User: The target is a FadR/GntR family transcriptional regulator from Fundidesulfovibrio: MLDDKRLTEYFERMLLAKPGRIREVVEFRMVVEPGVAALAASRRSEGDLARLRKLVERQQAAPAEDYAELDAKFHMALARATGNEVVWEMAAVLHDLAGESRAAPLISRERLEASLRDHVRILKAIEDADPEACREAMRSHLENVGRKAGDSARA

The starting design is a 68-residue minibinder: QLLLAEFLLFLLQGTPEARRRYYRARRRFYRWYYRDDDLSEEEIDEIFDRDIRSSPLFRFFRRRRRRR

Structure prediction before any mutation:
């Protein structure tokens, strides 16, 4: 039986930042999140939709330092809207791993505003219950995230 | 402190203590997620308790410990 200390050390090493780790996280998100978005568009309730709308409204009004938290909640709300308990639990468990990839692209007002425009497009596809539009909107968003995260890592 | 770390400890250890740590971390996650929803902490806890009862992961672990 592995003791808690050895397991904690293993997890910390797994989570330690390395050159290129943010690219690996963005790649993981690209594999998973467009499908999550498409499923959310197919299955969201009116309550799910109301939550997503409110999150976008808050992102529009929030100071820059709060945007990363609201971004995280937006992606969690998409996972919730799938109606799939496994998707929800795994998204919640993996939430911490995505943190740097969410924060790194948001280093300027222009990048923050571009991310918000991406979220508005995703929300529109959810409102329309259009899975393929939602998949493409999330894919495009994550391409932008990957480009911006790469620029931040060089700085 | 990380939900992933508590989840992995719970999966690997399977002890009541590891489960309590994971539940505590998950309850904090729910309170974070629903903080701005005009819900009391008691209402958020009820959402968590409902979700736990239907959770595939927790039902799976409970069955493995009950051998019949």
């Amino acid at each position: 039986m592995l003791d808690d200390k050895r397991l904690t050390e293993y997890f910390e090493r797994m989570l330690l930042a390395k050159p290129g780790r943010i690219r690996e996280v963005v790649e993981f998100r690209m594999v998973v999140e467009p499908g999550v978005a498409a499923l959310a568009a197919s299955r969201r309730s009116e309550g799910d939709l109301a939550r997503l709308r409110k999150l976008v409204e808050r992102q529009q009004a929030a100071p820059a330092e709060d945007y990363a938290e609201l971004d995280a909640k937006f992606h969690m709300a998409l996972a919730r809207a799938t109606g799939n308990e496994v998707v929800w639990e795994m998204a919640a468990v993996l939430h911490d791993l995505a943190g740097e990839s969410r924060a790194a692209p948001l280093i300027s007002r222009e990048r923050l505003e571009a991310s918000l425009r991406d979220h508005v497009r995703i929300l529109k596809a959810i409102e329309d219950a259009d899975p393929e539009a939602c998949r493409e909107a999330m894919r495009s968003h994550l391409e932008n995230v990957g480009r911006k995260a790469g620029d931040s890592a060089r700085a | 402190q990380l939900l992933l770390a508590e989840f992995l400890l719970f999966l690997l250890q399977g002890t009541p203590e590891a489960r309590r740590r994971y539940y505590r971390a998950r309850r904090r996650f729910y309170r974070w997620y629903y903080r701005d929803d005009d819900l009391s902490e008691e209402e958020i806890d009820e959402i968590f308790d409902r979700d736990i009862r239907s959770s595939p992961l927790f039902r799976f672990f409970r069955r493995r410990r009950r051998r019949r």

Where do they meet?

Reply: The binder's first helix lies against a hydrophobic patch around target F11, L15 and V93. Its second sets aromatic rings around target M76 and W88, and the following acidic loop meets target R51, R58 and K73. All structures and binding changes here are computed, not measured.

User: What does L3W+Y30I+S55K do?

Reply: Binder L3 touches target A92, V93 and D96, binder Y30 hydrogen-bonds to target W88, and binder S55 has no regular partner. The mutant is computed to be strongly unfavorable. It cannot be placed reliably on the target, so contacts cannot explain the result.

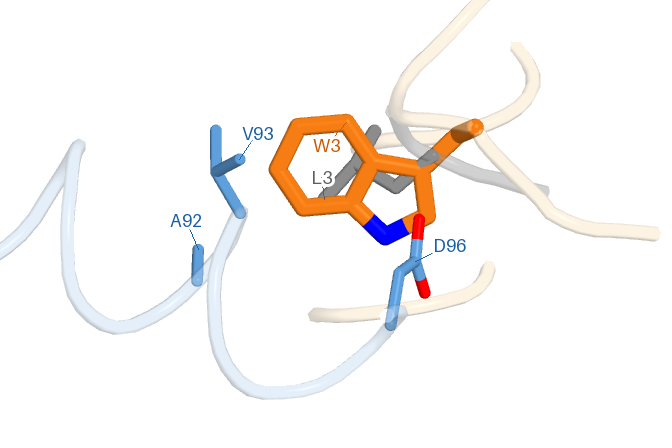
L3W near target A92, V93 and D96, with the old side chain gray, the new one orange and target residues blue. These views use one predicted model apiece and draw its polar contacts as dashes; the text follows the consensus of the predictions, so the two can differ.

User: And Q13T+Y33F+S55Y?

Reply: Binder Q13 hydrogen-bonds to target L2 and D4, binder Y33 sits among target R51, M76, A77 and W88, and binder S55 is unengaged. This mutant is more likely to bind, by the model, and becomes the incumbent, the design that further substitutions build on. Binder T13 lets go, while F33 adds target R80 and binder Y55 reaches target E85 and E89. The added aromatic packing may outweigh the lost hydrogen bonds.

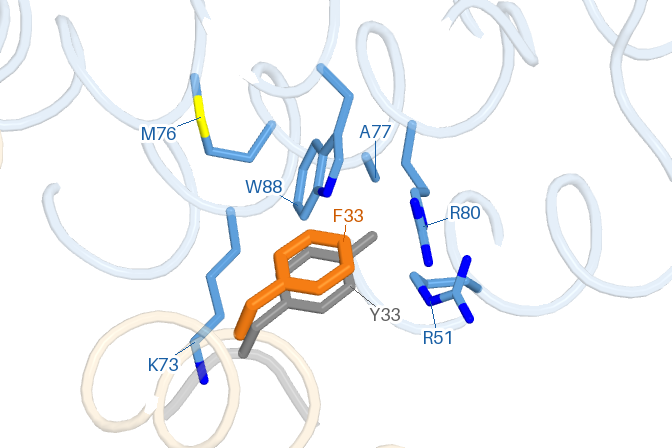
Y33F among target R51, M76, A77, R80 and W88.

User: What about L4A+R26F+R35D?

Reply: Binder L4 nestles against target L15, V93, L94 and L97, while binder R26 and R35 form salt bridges with target E89 and E69, respectively. By the model, binding is far less likely. Binder A4 keeps only target V93, binder F26 finds no partner, and D35 turns to target R58 and K73. Lost hydrophobic bulk is one plausible cause.

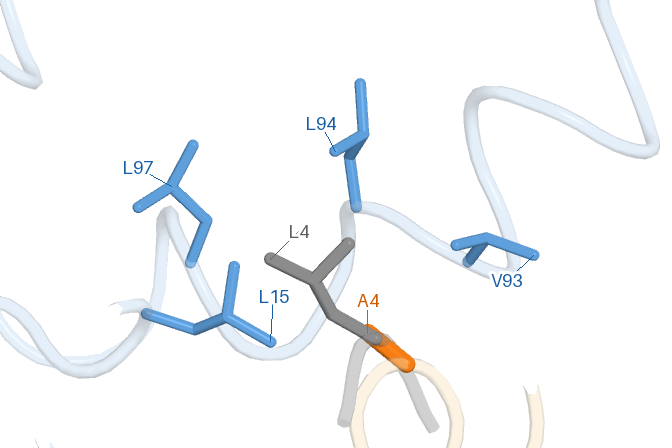
L4A beside target L15, V93, L94 and L97.

User: How does L2T+R26F fare?

Reply: Binder L2 contacts target E12, L16 and D96, and binder R26 pairs with target E89. The combination is computed to be favorable and becomes the incumbent. Binder T2 adds a side-chain hydrogen bond to target E12, binder F26 rests on target E89 and A92, and binder Q1 picks up target T8. The hydroxyl, the ring or both may help, and F26 is evidently acceptable in this company.

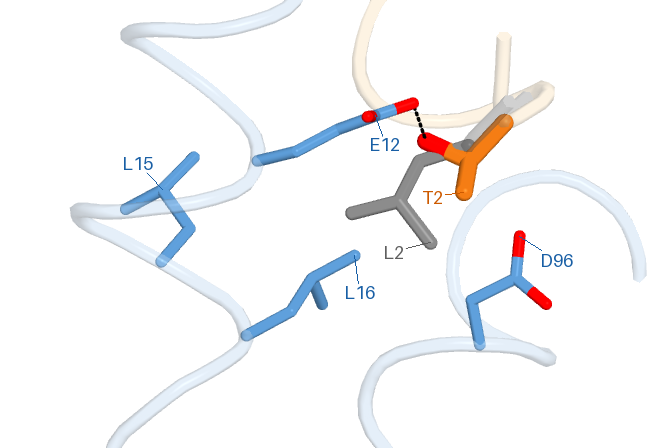
L2T beside target E12, L15, L16 and D96.

User: What happens with L12S+F29Y+D37P?

Reply: Binder L12 touches target F11, binder F29 lies among target M76, W88, A92 and H95, and binder D37 pairs with target R51. The result is computed to be very unfavorable. Binder S12 only grazes the surface, Y29 loses target M76, and binder P37 forfeits the salt bridge. Any of these losses could matter.

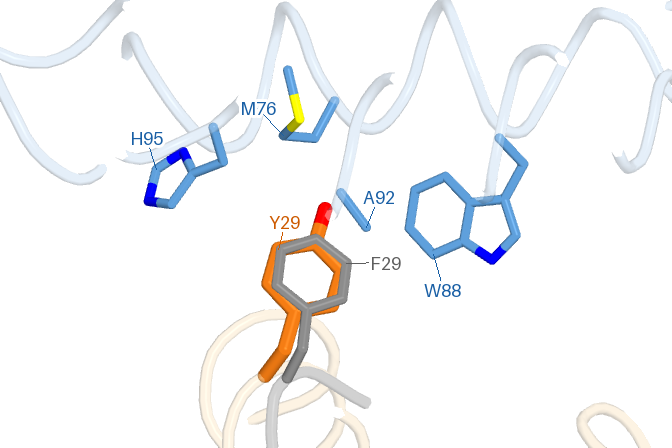
F29Y among target M76, W88, A92 and H95.

User: And F33Y+R35Q+L57K?

Reply: Binder F33 sits among target R51, M76, A77, R80 and W88, binder R35 pairs with target E69, and binder L57 touches target E89. The model makes this mutant much less likely to bind. Binder Y33 loses target A77 and R80, and the other two positions lose their glutamate partners. That fits a preference for phenylalanine at 33 without isolating it.

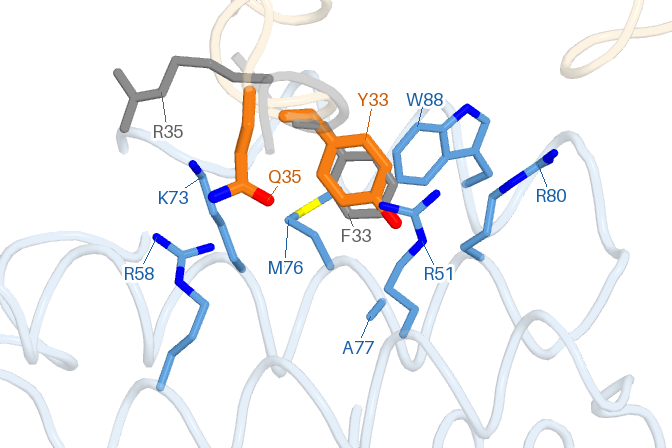
F33Y+R35Q near target K73, M76, A77, R80 and W88.

User: What does L4R+R65W do?

Reply: In the incumbent, L4 rests on target L15 and V93, while binder R65 has no lasting contact. The pair is computed to be unfavorable. Binder R4 keeps those neighbors and adds target L97 and a salt bridge to target D96, and binder W65 stays unengaged. Placing a charge among hydrophobic residues probably costs more than the bridge returns.

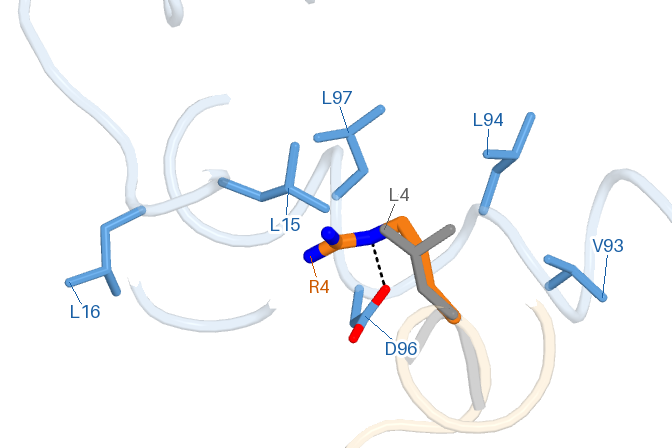
L4R near target L15, V93, D96 and L97.

User: How about L3M+L4R?

Reply: Binder L3 covers target A92 and V93, and binder L4 covers target L15 and V93. Binding becomes far less likely, by the model. Binder M3 keeps the same partners, and R4 again bridges to target D96. The arginine is a shared suspect, but the contacts do not clearly explain the larger drop.

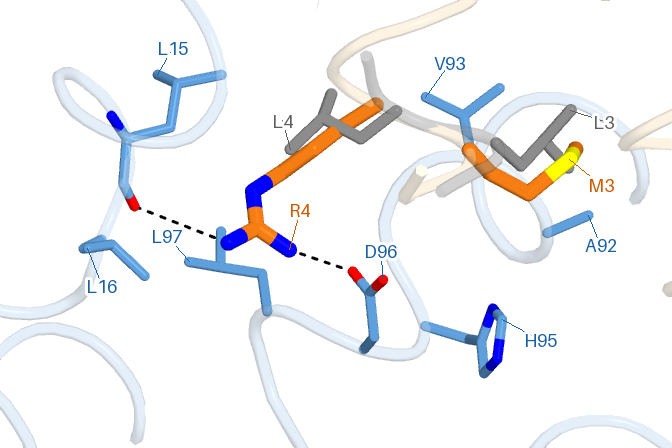
L3M+L4R near target L15, A92, V93 and D96.

User: What comes of L4M+F29Y+F58P?

Reply: Binder L4 meets target L15 and V93, binder F29 meets target M76, W88, A92 and H95, and the backbone of binder F58 hydrogen-bonds to target E89. This set is computed to be unfavorable. Binder M4 reaches further, to target L16 and L97, and binder Y29 keeps its neighbors, but binder P58 and L57 lose target E89. Proline has no backbone NH to donate, which may loosen that loop.

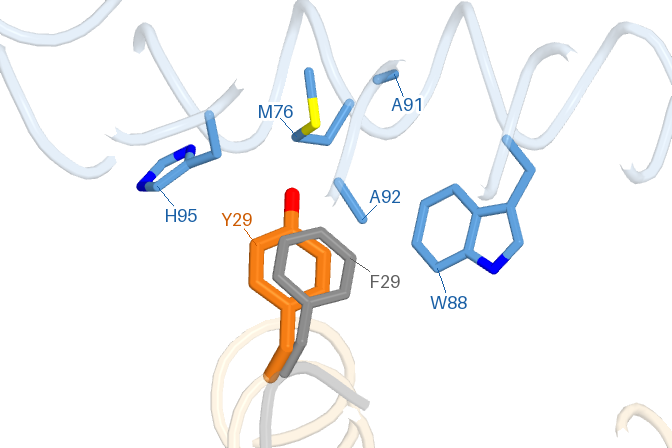
F29Y beside target M76, W88, A91, A92 and H95.

User: And L4I+L9G+Y55K?

Reply: Binder L4 touches target L15 and V93, binder L9 touches target D4, L7 and T8, and binder Y55 touches target E85. By the model, the mutant is less likely to bind. Binder I4 retains its partners and K55 engages target E85 and E89, but binder G9 merely brushes the target. Glycine removes packing and tends to destabilize helices, making it a likely contributor.

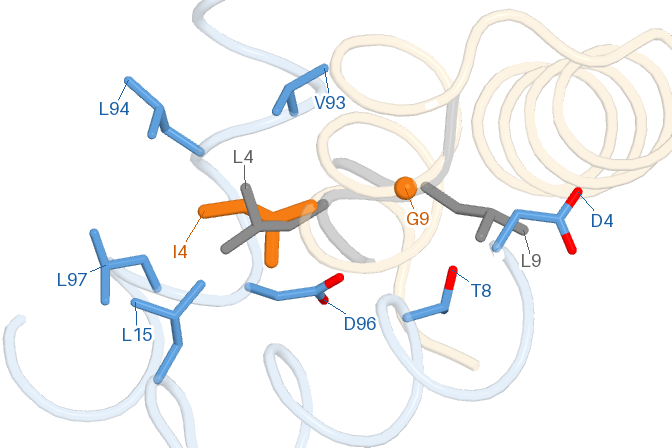
L4I+L9G near target D4, T8, L15 and V93.

User: How does T2N+L3I+R31Y turn out?

Reply: Binder T2 hydrogen-bonds to target E12 and touches target L16 and D96. Binder L3 lies on target A92 and V93, and binder R31 has no consistent partner. The change is computed to be strongly unfavorable. Binder N2 touches only target E12, without hydrogen bonds, binder I3 loses target A92, and binder Y31 gains nothing. The binder's N-terminus may be less well anchored.

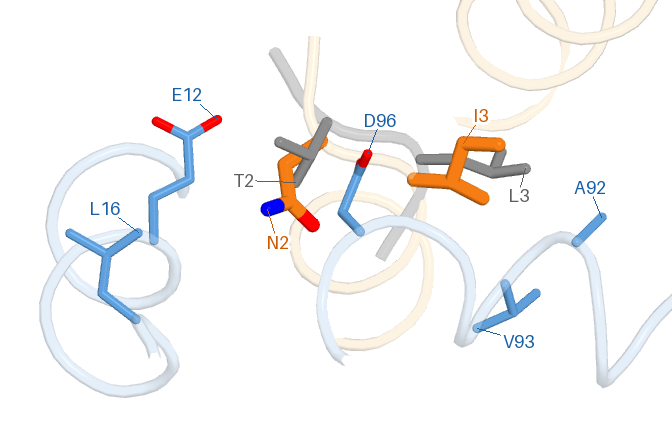
T2N+L3I beside target E12, L16, A92, V93 and D96.

User: What about T2S+L3M+F26L?

Reply: Binder T2 contacts target E12, L16 and D96, binder L3 contacts target A92 and V93, and binder F26 contacts target E89 and A92. Binding is less likely, according to the model. Binder M3 keeps its partners, but S2 loses target L16, D96 and the side-chain hydrogen bond to E12. Binder L26 scarcely reaches target A92. The smaller side chains at 2 and 26 probably cover too little surface.

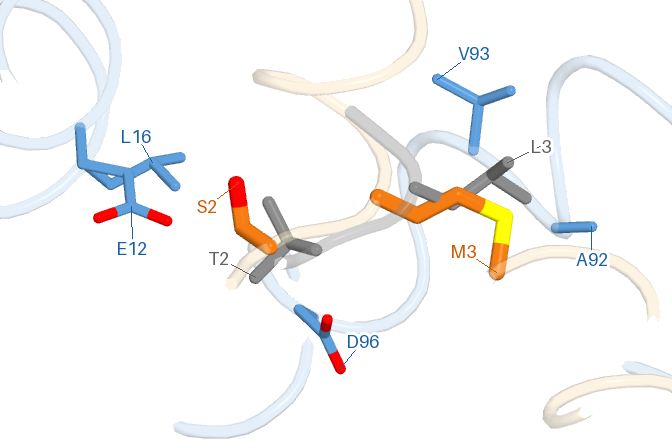
T2S+L3M beside target E12, L16, A92, V93 and D96.

User: And L4R+E6A?

Reply: Binder L4 sits against target L15 and V93, while binder E6 skims target T8. This mutant is computed to be unfavorable. Binder R4 again pairs with target D96, and binder A6 is unengaged. Losses alongside different companion substitutions strengthen the inference that arginine suits position 4 poorly.

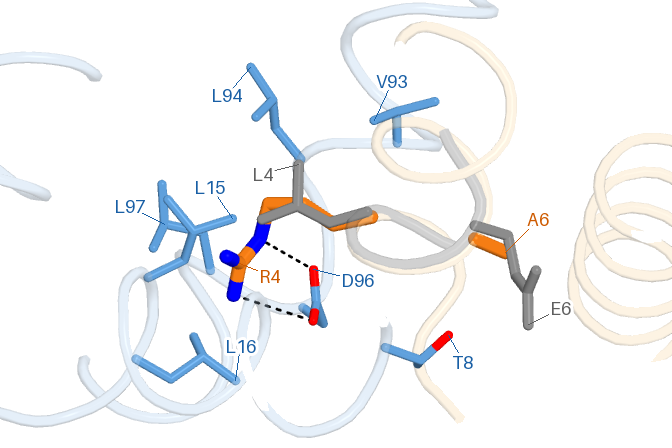
L4R+E6A near target T8, L15, V93 and D96.

User: What does Y22L+F26Y do?

Reply: Binder Y22 hydrogen-bonds to target E89 and touches target V93, and binder F26 lies over target E89 and A92. The model rates the mutant less likely to bind. Binder L22 disengages, Y26 makes only glancing contact, and F7 loses target M90. The original rings may fit this stretch of target helix more closely.

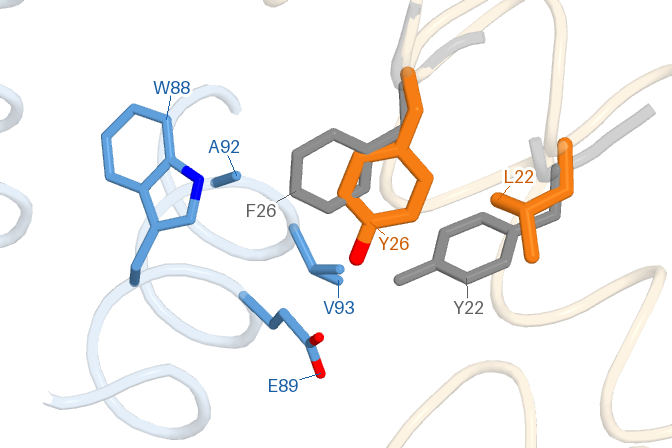
Y22L+F26Y near target W88, E89, A92 and V93.

User: How about L3M+D37E?

Reply: Binder L3 rests on target A92 and V93, and binder D37 pairs with target R51. The pair is computed to be roughly neutral, so the incumbent stays. Binder M3 keeps its neighbors and adds a backbone hydrogen bond to target D96, while binder E37 preserves the salt bridge. Both conserve the original chemistry, which may be why they are tolerated together.

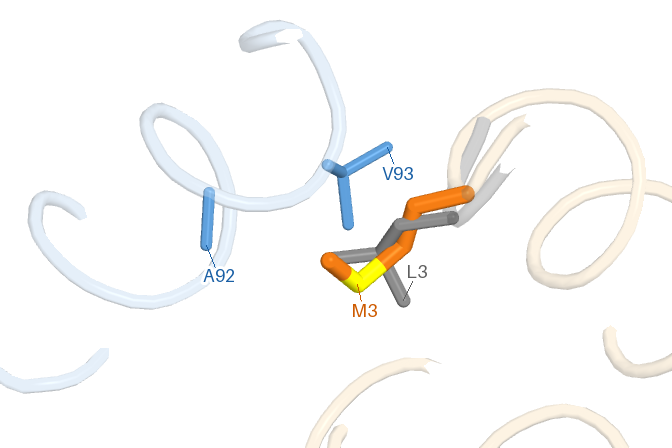
L3M beside target A92 and V93.

User: What happens with A5R+F61D?

Reply: Binder A5 tucks against target T8 and E12, and binder F61 has no regular partner. The mutant is less likely to bind, by the model. Binder D61 stays unengaged and R5 gains a salt bridge to target E12, but binder T2 loses its backbone hydrogen bond to that glutamate and binder Q1 leaves target T8. The long arginine may displace the binder's N-terminus.

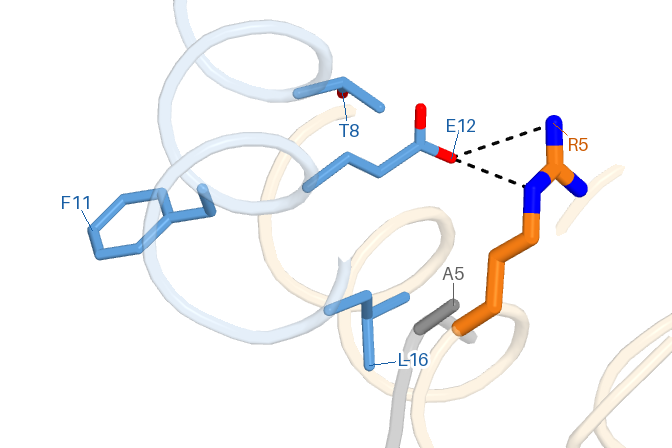
A5R near target T8, F11, E12 and L16.

User: Which design is best overall?

Reply: The incumbent, carrying L2T+Q13T+R26F+Y33F+S55Y, is far more likely to bind than the starting design, by the model, and its interface is predicted with confidence. Its sequence is: QTLLAEFLLFLLTGTPEARRRYYRAFRRFYRWFYRDDDLSEEEIDEIFDRDIRSYPLFRFFRRRRRRR

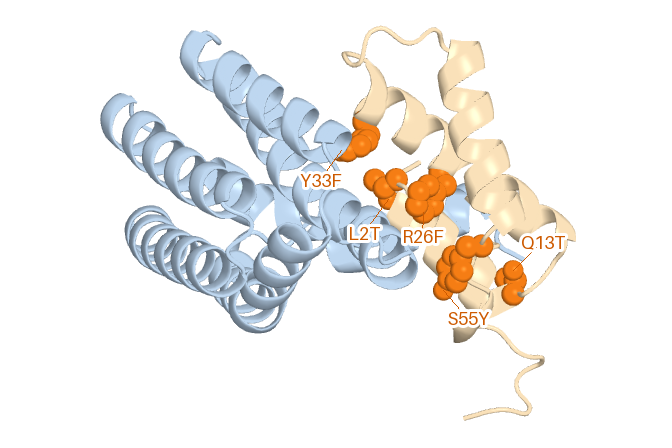
The whole final complex, with the target pale blue, the binder pale orange and side chains that differ from the start as orange spheres.

User: What does this target want from a binder?

Reply: Substitutions come in groups here, so preferences at single positions are inferences. The predictions favor a hydrophobic first helix, with binder L3, L4, F7, L8, L9 and L12 covering target L7, F11, L15, M90 and V93. Nearby, they favor threonine at binder position 2, offering both packing and a hydrogen bond to target E12, and a small residue at binder position 5.

On the second helix they favor aromatics: binder Y22 and F26 by target E89, and binder F29, Y30, W32 and F33 around target M76 and W88. Charges complete the interface, with binder R35 facing target E69, binder D36 facing target R58 and K73, and aspartate or glutamate at binder position 37 facing target R51.

The predictions disfavor mutants that shrink the first helix's contacting leucines, put tyrosine at binder positions 26, 29 or 33, or put proline at 37 or 58. They also disfavor those with arginine at 4 or 5, even though it forms a new salt bridge.